# Reshaping a minibinder against a Salinarimonas soli response regulator

The binder covered a mixed surface of helices and loops on a response regulator from Salinarimonas soli, where exposed hydrophobic side chains lay among charged ones. All structures and binding effects described here came from computational prediction, not from experiments.

Target: MTVTVLFVEDDPDLRDVIAYELDLAGFKVLTAGTGEEALEILRERPGAVDWLFTDIRLPGLIDGWRVADEFRFTYPLRPVIFATGAAQERSRDMIESLFMRKPYRASEIVSAFHVLREGWFSCGDDVEALRHIKQRPLGPKLSWAPPGEEPAVAGWKA

Starting binder: MTKEELKEQLRQVMKSAKRKGDTKLYNLAEDMIEVVDSEEFDADKNILLQNLLMRIRAKQRMQ

Computed backbone of the complex, before any changes:
Amino acid sequence: MTVTVLFVEDDPDLRDVIAYELDLAGFKVLTAGTGEEALEILRERPGAVDWLFTDIRLPGLIDGWRVADEFRFTYPLRPVIFATGAAQERSRDMIESLFMRKPYRASEIVSAFHVLREGWFSCGDDVEALRHIKQRPLGPKLSWAPPGEEPAVAGWKA
Amino acid sequence: MTKEELKEQLRQVMKSAKRKGDTKLYNLAEDMIEVVDSEEFDADKNILLQNLLMRIRAKQRMQ
């Protein structure tokens, strides 16, 4: 099953690089350069977006929080991942959201998305979901960090 | 989210569950803390546990 990600990023170079790497990793990627464009995609293609990945700060009047509110209103159990450079913004909604701390590498995003896809099941029973998490083998990627670098999902450590 | 931040959030879930008499949720959050403290805990499990916590919070708001 192909996971469709709506990726909202105003920097066109970063948007292109991340979208390309996610596509190579087997994700279907829809992109938006503004919050307004992202809302249009969500409204025109109901149900098509499985995961939202968005900057918090976006140009114009619609920020990532507003995009996420629209997405969560309709699909409250689908993942939302925010890209943030500001710790204060994370502290308000940390327990309700997943955050990727900027700056990040495309490889860190891809790695995190693979983990979420492998753990993302239509299993609505939270006890059963935890059982699957417990059964997951210890990941060798964490023991393979280059010198002076944390594991590939460093944003999750903050 | 750091290991300690995740555990603190799970403790808050346990407190809320105890006040409401929700034994199932209390035990779930306690089991999640045990995974965080286990030798098998890694960054992948951290991501997955945070996602599970998000689902728990979302379901509480839908009630």

The binder's third helix made most of the contacts, lying across target V115, L116, L130 and I133 and forming salt bridges with E96, D126 and R136. Its second helix met the target from D126 to K134, and its first reached I95. Each design was built on the current lead, the best binder so far, and compared with it.

## Q9Y

Binder Q9, in the first helix, rested against target I95. The predicted change in binding with tyrosine was an increase, making this design the current lead. Y9 kept the same partner, and its ring probably covered the hydrophobic isoleucine better than an amide could.

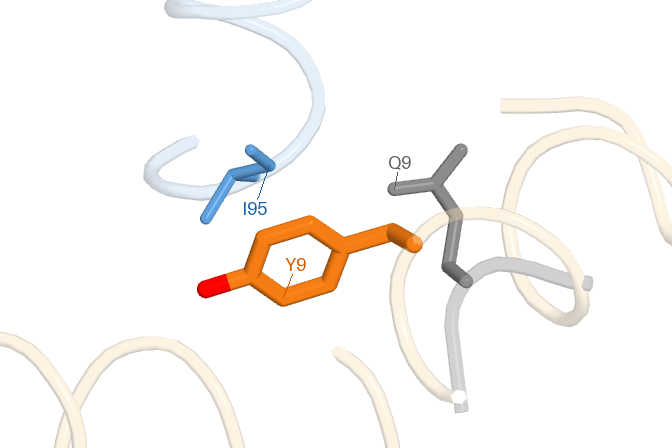
Q9Y beside target I95, with the old side chain gray, the new one orange and target residues blue. These views use one predicted model apiece and draw its polar contacts as dashes; only those that persist from model to model count as bonds in the text.

## D31E

Binder D31, in the second helix, only grazed target L130. Lengthening it to glutamate was predicted to disfavor binding. E31 formed a salt bridge with target K134, but binder V35 and K45 lost their contacts with that lysine, so the new pairing may have cost more than it supplied.

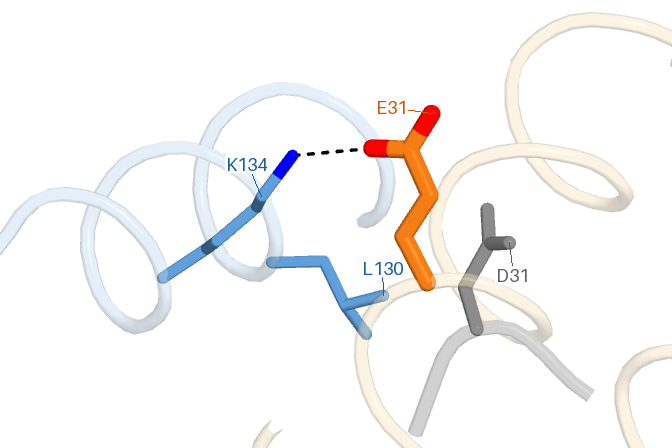
D31E with target L130 and K134.

## L48V+R61Y

In the binder's third helix, L48 lay against target V115, I133 and R136, while R61 paired with target E96. The variant was computed to be far looser than the current lead, with no reliable placement on the target. Shortening a central leucine and removing a salt bridge could each have hurt, but their effects were not separated.

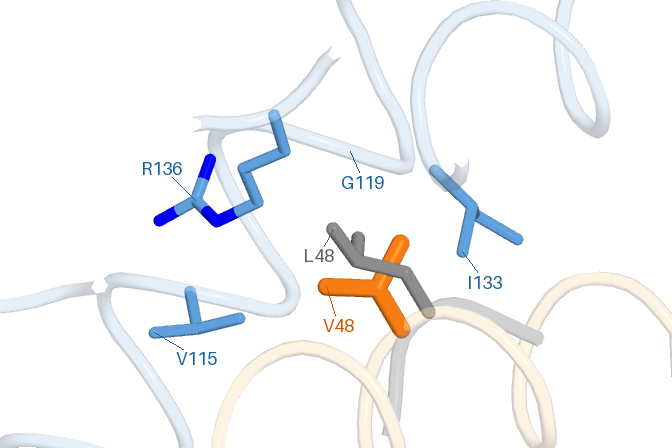
L48V with target V115, G119, I133 and R136.

## L52M

Binder L52, midway along the third helix, contacted target D126, A129 and L130. Were it to become methionine, the expected result would be a loss of binding. M52 kept those partners, but second-helix contacts rearranged, suggesting that branched leucine supported the surrounding fit better than a flexible chain.

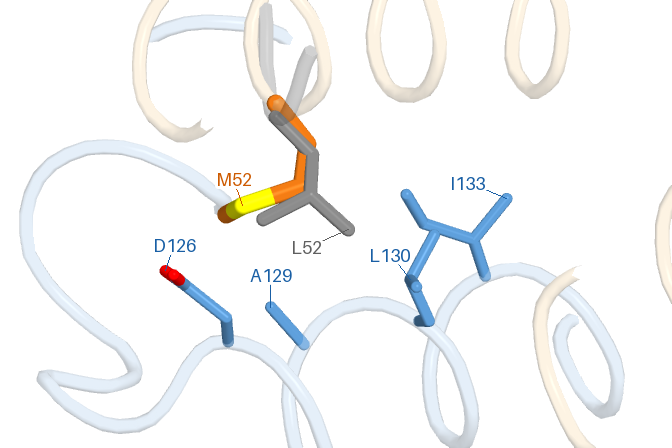
L52M with target D126, A129, L130 and I133.

## V35Y

Binder V35, in the second helix, sat against target K134. Tyrosine here brought a large decrease in predicted binding. No dependable pose emerged, perhaps because the ring was too bulky for the space.

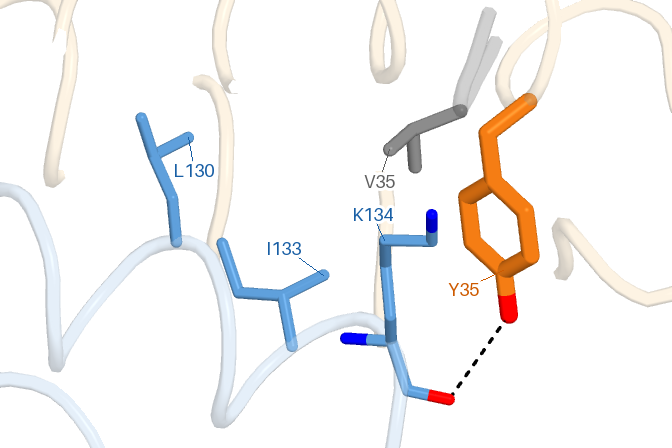
V35Y with target L130, I133 and K134.

## A43L

Binder A43, at the start of the third helix, had no consistent target partner. Leucine was predicted to disfavor binding strongly. The complex could not be modelled with confidence, and the contacts offered no explanation.

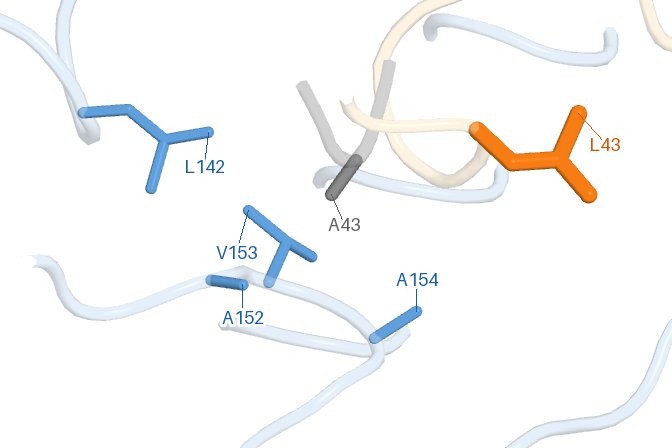
A43L laid onto the current lead's pose, with target L142, A152, V153 and A154.

## N46M+I47L

In the third helix, binder N46 made no stable target contact, while I47 lay on target A112, V115 and L116. The variant was modelled as tighter and became the current lead. L47 kept the same partners and M46 still had none, while binder Y9 gained a hydrogen bond to target E96. Both new residues suit helices, which may have steadied this segment, but neither could be credited alone.

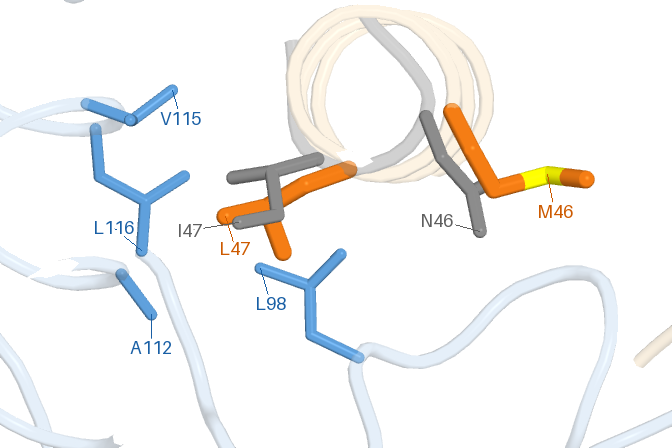
N46M+I47L with target L98, A112, V115 and L116.

## L49F

Binder L49, in the third helix, touched target I133. Swapping in phenylalanine would leave predicted binding about the same, and the current lead stayed. F49 also reached target L130, but binder L52 lost target A129, so the ring seemed mainly to redistribute the packing.

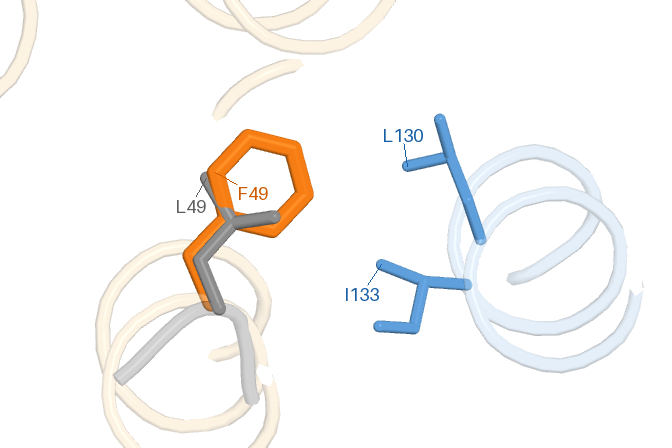
L49F with target L130 and I133.

## N51Y

Binder N51, in the middle of the third helix, contacted target L98 and L116. The computed effect of tyrosine was an increase in binding, and this design took over as the current lead. Y51 kept L116 and traded L98 for P79, G119 and W120. Its ring probably filled a hydrophobic recess that asparagine was too small and polar to use. Elsewhere, binder E34 gained a salt bridge with target K134, while binder E5 lost one with target R90.

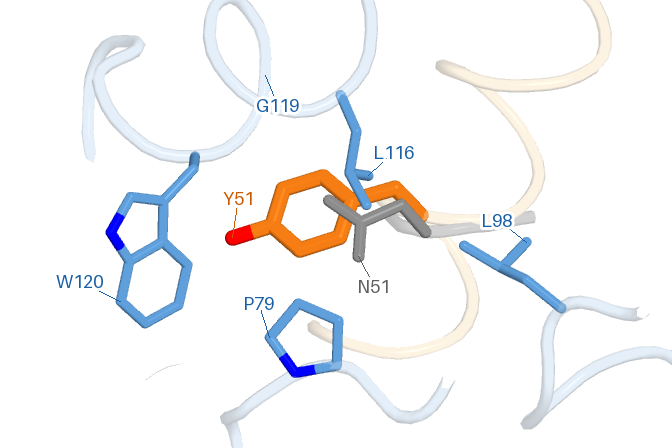
N51Y with target P79, L98, L116, G119 and W120.

## D31V

Binder D31 still had only marginal contact with target L130. Valine was predicted to have a neutral influence on binding and was not kept. V31 settled against L130, but this small added contact apparently mattered little.

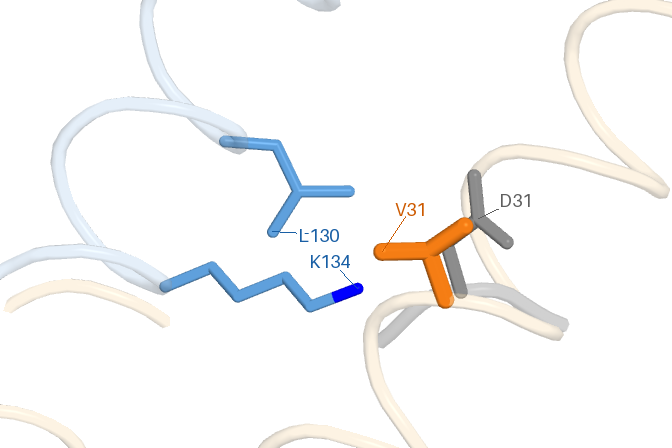
D31V with target L130 and K134.

## D31W+A43W

Binder D31 skimmed target L130, and binder A43 now touched target V153. The double-tryptophan variant was computed to be looser than the current lead. W31 covered target L130, R131 and K134, and W43 reached target W144, A145, P146 and E149. Losing the bridge from binder E34 to target K134 may have offset this added surface, though neither replacement was isolated.

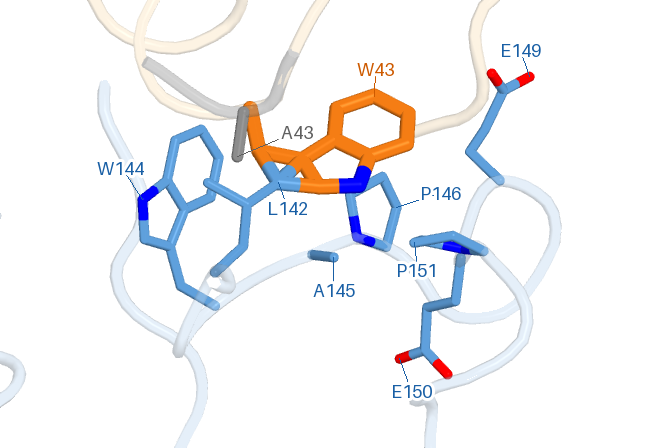
A43W with target L142, W144, A145, P146, E149, E150 and P151.

## V35I

Binder V35 still leaned on target K134. With isoleucine there, no real change in binding would be expected, so valine stayed. I35 added contact with target L130. Set beside V35Y, this suggested room for an extra methyl group but not for a tyrosine ring.

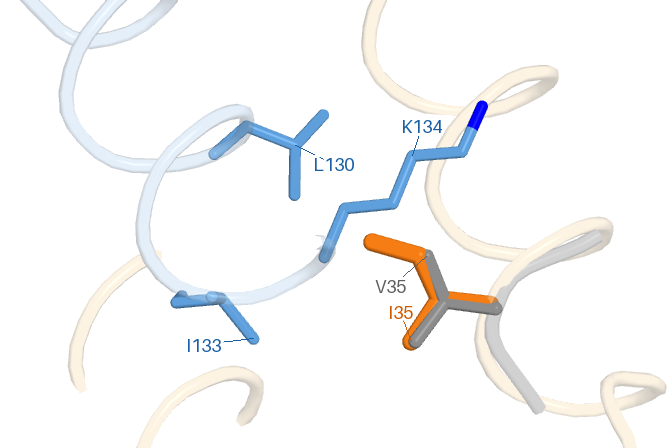
V35I with target L130, I133 and K134.

## F41V+Q50F

Binder F41, in the loop before the third helix, brushed target L138, while binder Q50 lightly touched target M94, I95, S97 and L98. Predicted binding decreased with this pair. V41 remained peripheral and F50 pressed against I95, S97 and L98, but binder Y51 lost target G119 and the E34 salt bridge disappeared. The new ring may have disturbed its neighbor, or removing F41 may have weakened the binder's own packing.

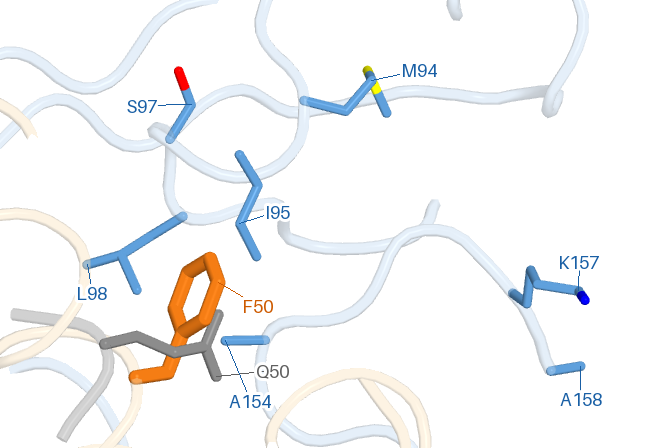
Q50F with target M94, I95, S97, L98, A154, K157 and A158.

## E5G+Y51H

Binder E5, in the first helix, hardly met target E89, while binder Y51 lay against target P79, L116, G119 and W120. Together the replacements were predicted to disfavor binding. G5 only grazed target I95, and H51 exchanged G119 for L98. The smaller, more polar ring may have filled the recess less well, but glycine could equally have loosened the first helix.

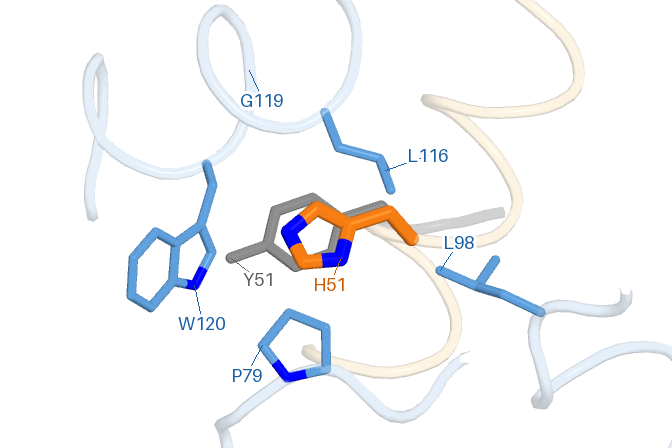
Y51H with target P79, L98, L116, G119 and W120.

## K59L

Binder K59, late in the third helix, formed a salt bridge with target D126 and a hydrogen bond to the G124 backbone. The leucine variant was modelled as much looser than the current lead. L59 touched target L77 but could make neither polar interaction, which probably removed an important anchor.

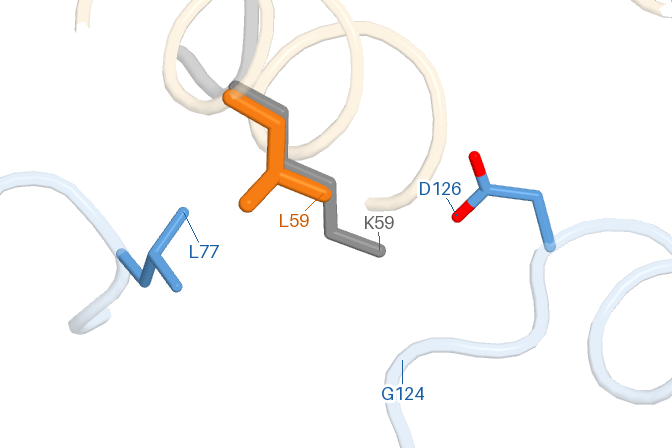
K59L with target L77, G124 and D126.

## D44W

Binder D44, early in the third helix, contacted target V115 and formed a salt bridge with target R136. Tryptophan in its place would be expected to weaken binding. W44 spread over target S111, A112, V115, G139, P140 and L142 and hydrogen-bonded to the P140 backbone. That broader contact apparently did not repay the lost charge pairing.

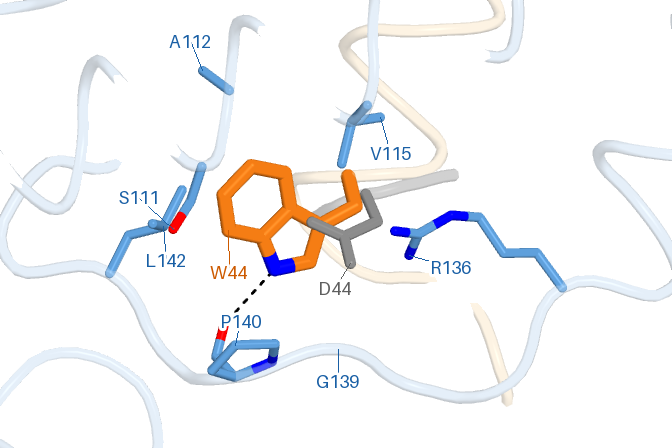
D44W with target S111, A112, V115, R136, G139, P140 and L142.

## L28V

Binder L28, in the second helix, lay against target D126, V127 and L130. Valine gave a decrease in predicted binding. V28 scarcely reached V127 and L130, suggesting that leucine's length was needed to span the gap.

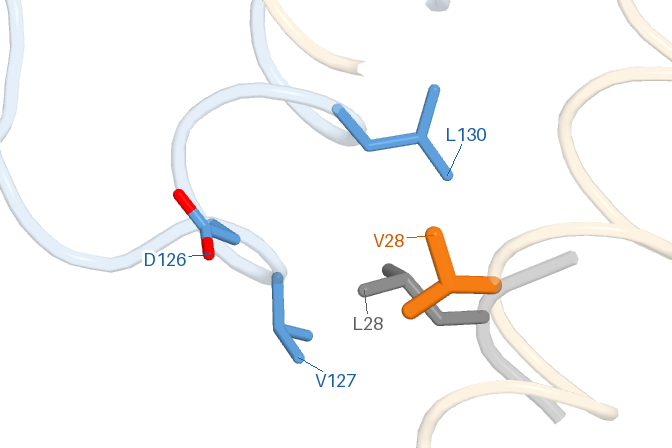
L28V with target D126, V127 and L130.

## The resulting binder

The best design overall carried Q9Y+N46M+I47L+N51Y. It was predicted to bind far better than the starting binder, with a confidently modelled interface.

Final binder: MTKEELKEYLRQVMKSAKRKGDTKLYNLAEDMIEVVDSEEFDADKMLLLQYLLMRIRAKQRMQ

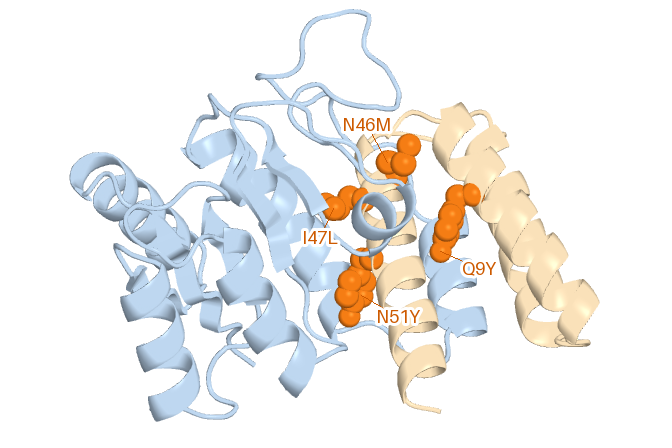
The whole final complex, with the target pale blue, the binder pale orange and side chains that differ from the start as orange spheres.

## What this target wants from a binder

The predictions favored a hydrophobic helix face held by charged anchors. Binder leucines at 47, 48 and 52 covered the target surface from A112 to I133, although 47 and 48 were tested only in pairs with other replacements. Leucine at 28 reached target V127 and L130. Tyrosine suited binder position 9, against target I95, and position 51, beside target P79, L116 and W120.

Among the charges, the predictions favored keeping binder K59 against target D126 and binder D44 against target R136. Binder R55 also paired with D126, and R57 and R61 with target E96, but these were not tested individually.

Valine at 31, isoleucine at 35 and phenylalanine at 49 were tolerated without predicted gain. The predictions argued against glutamate at 31, tyrosine at 35, leucine at 43, methionine at 52 and valine at 28. They also warned against trading an anchoring salt bridge for hydrophobic contact, even when the new side chain touched more of the target.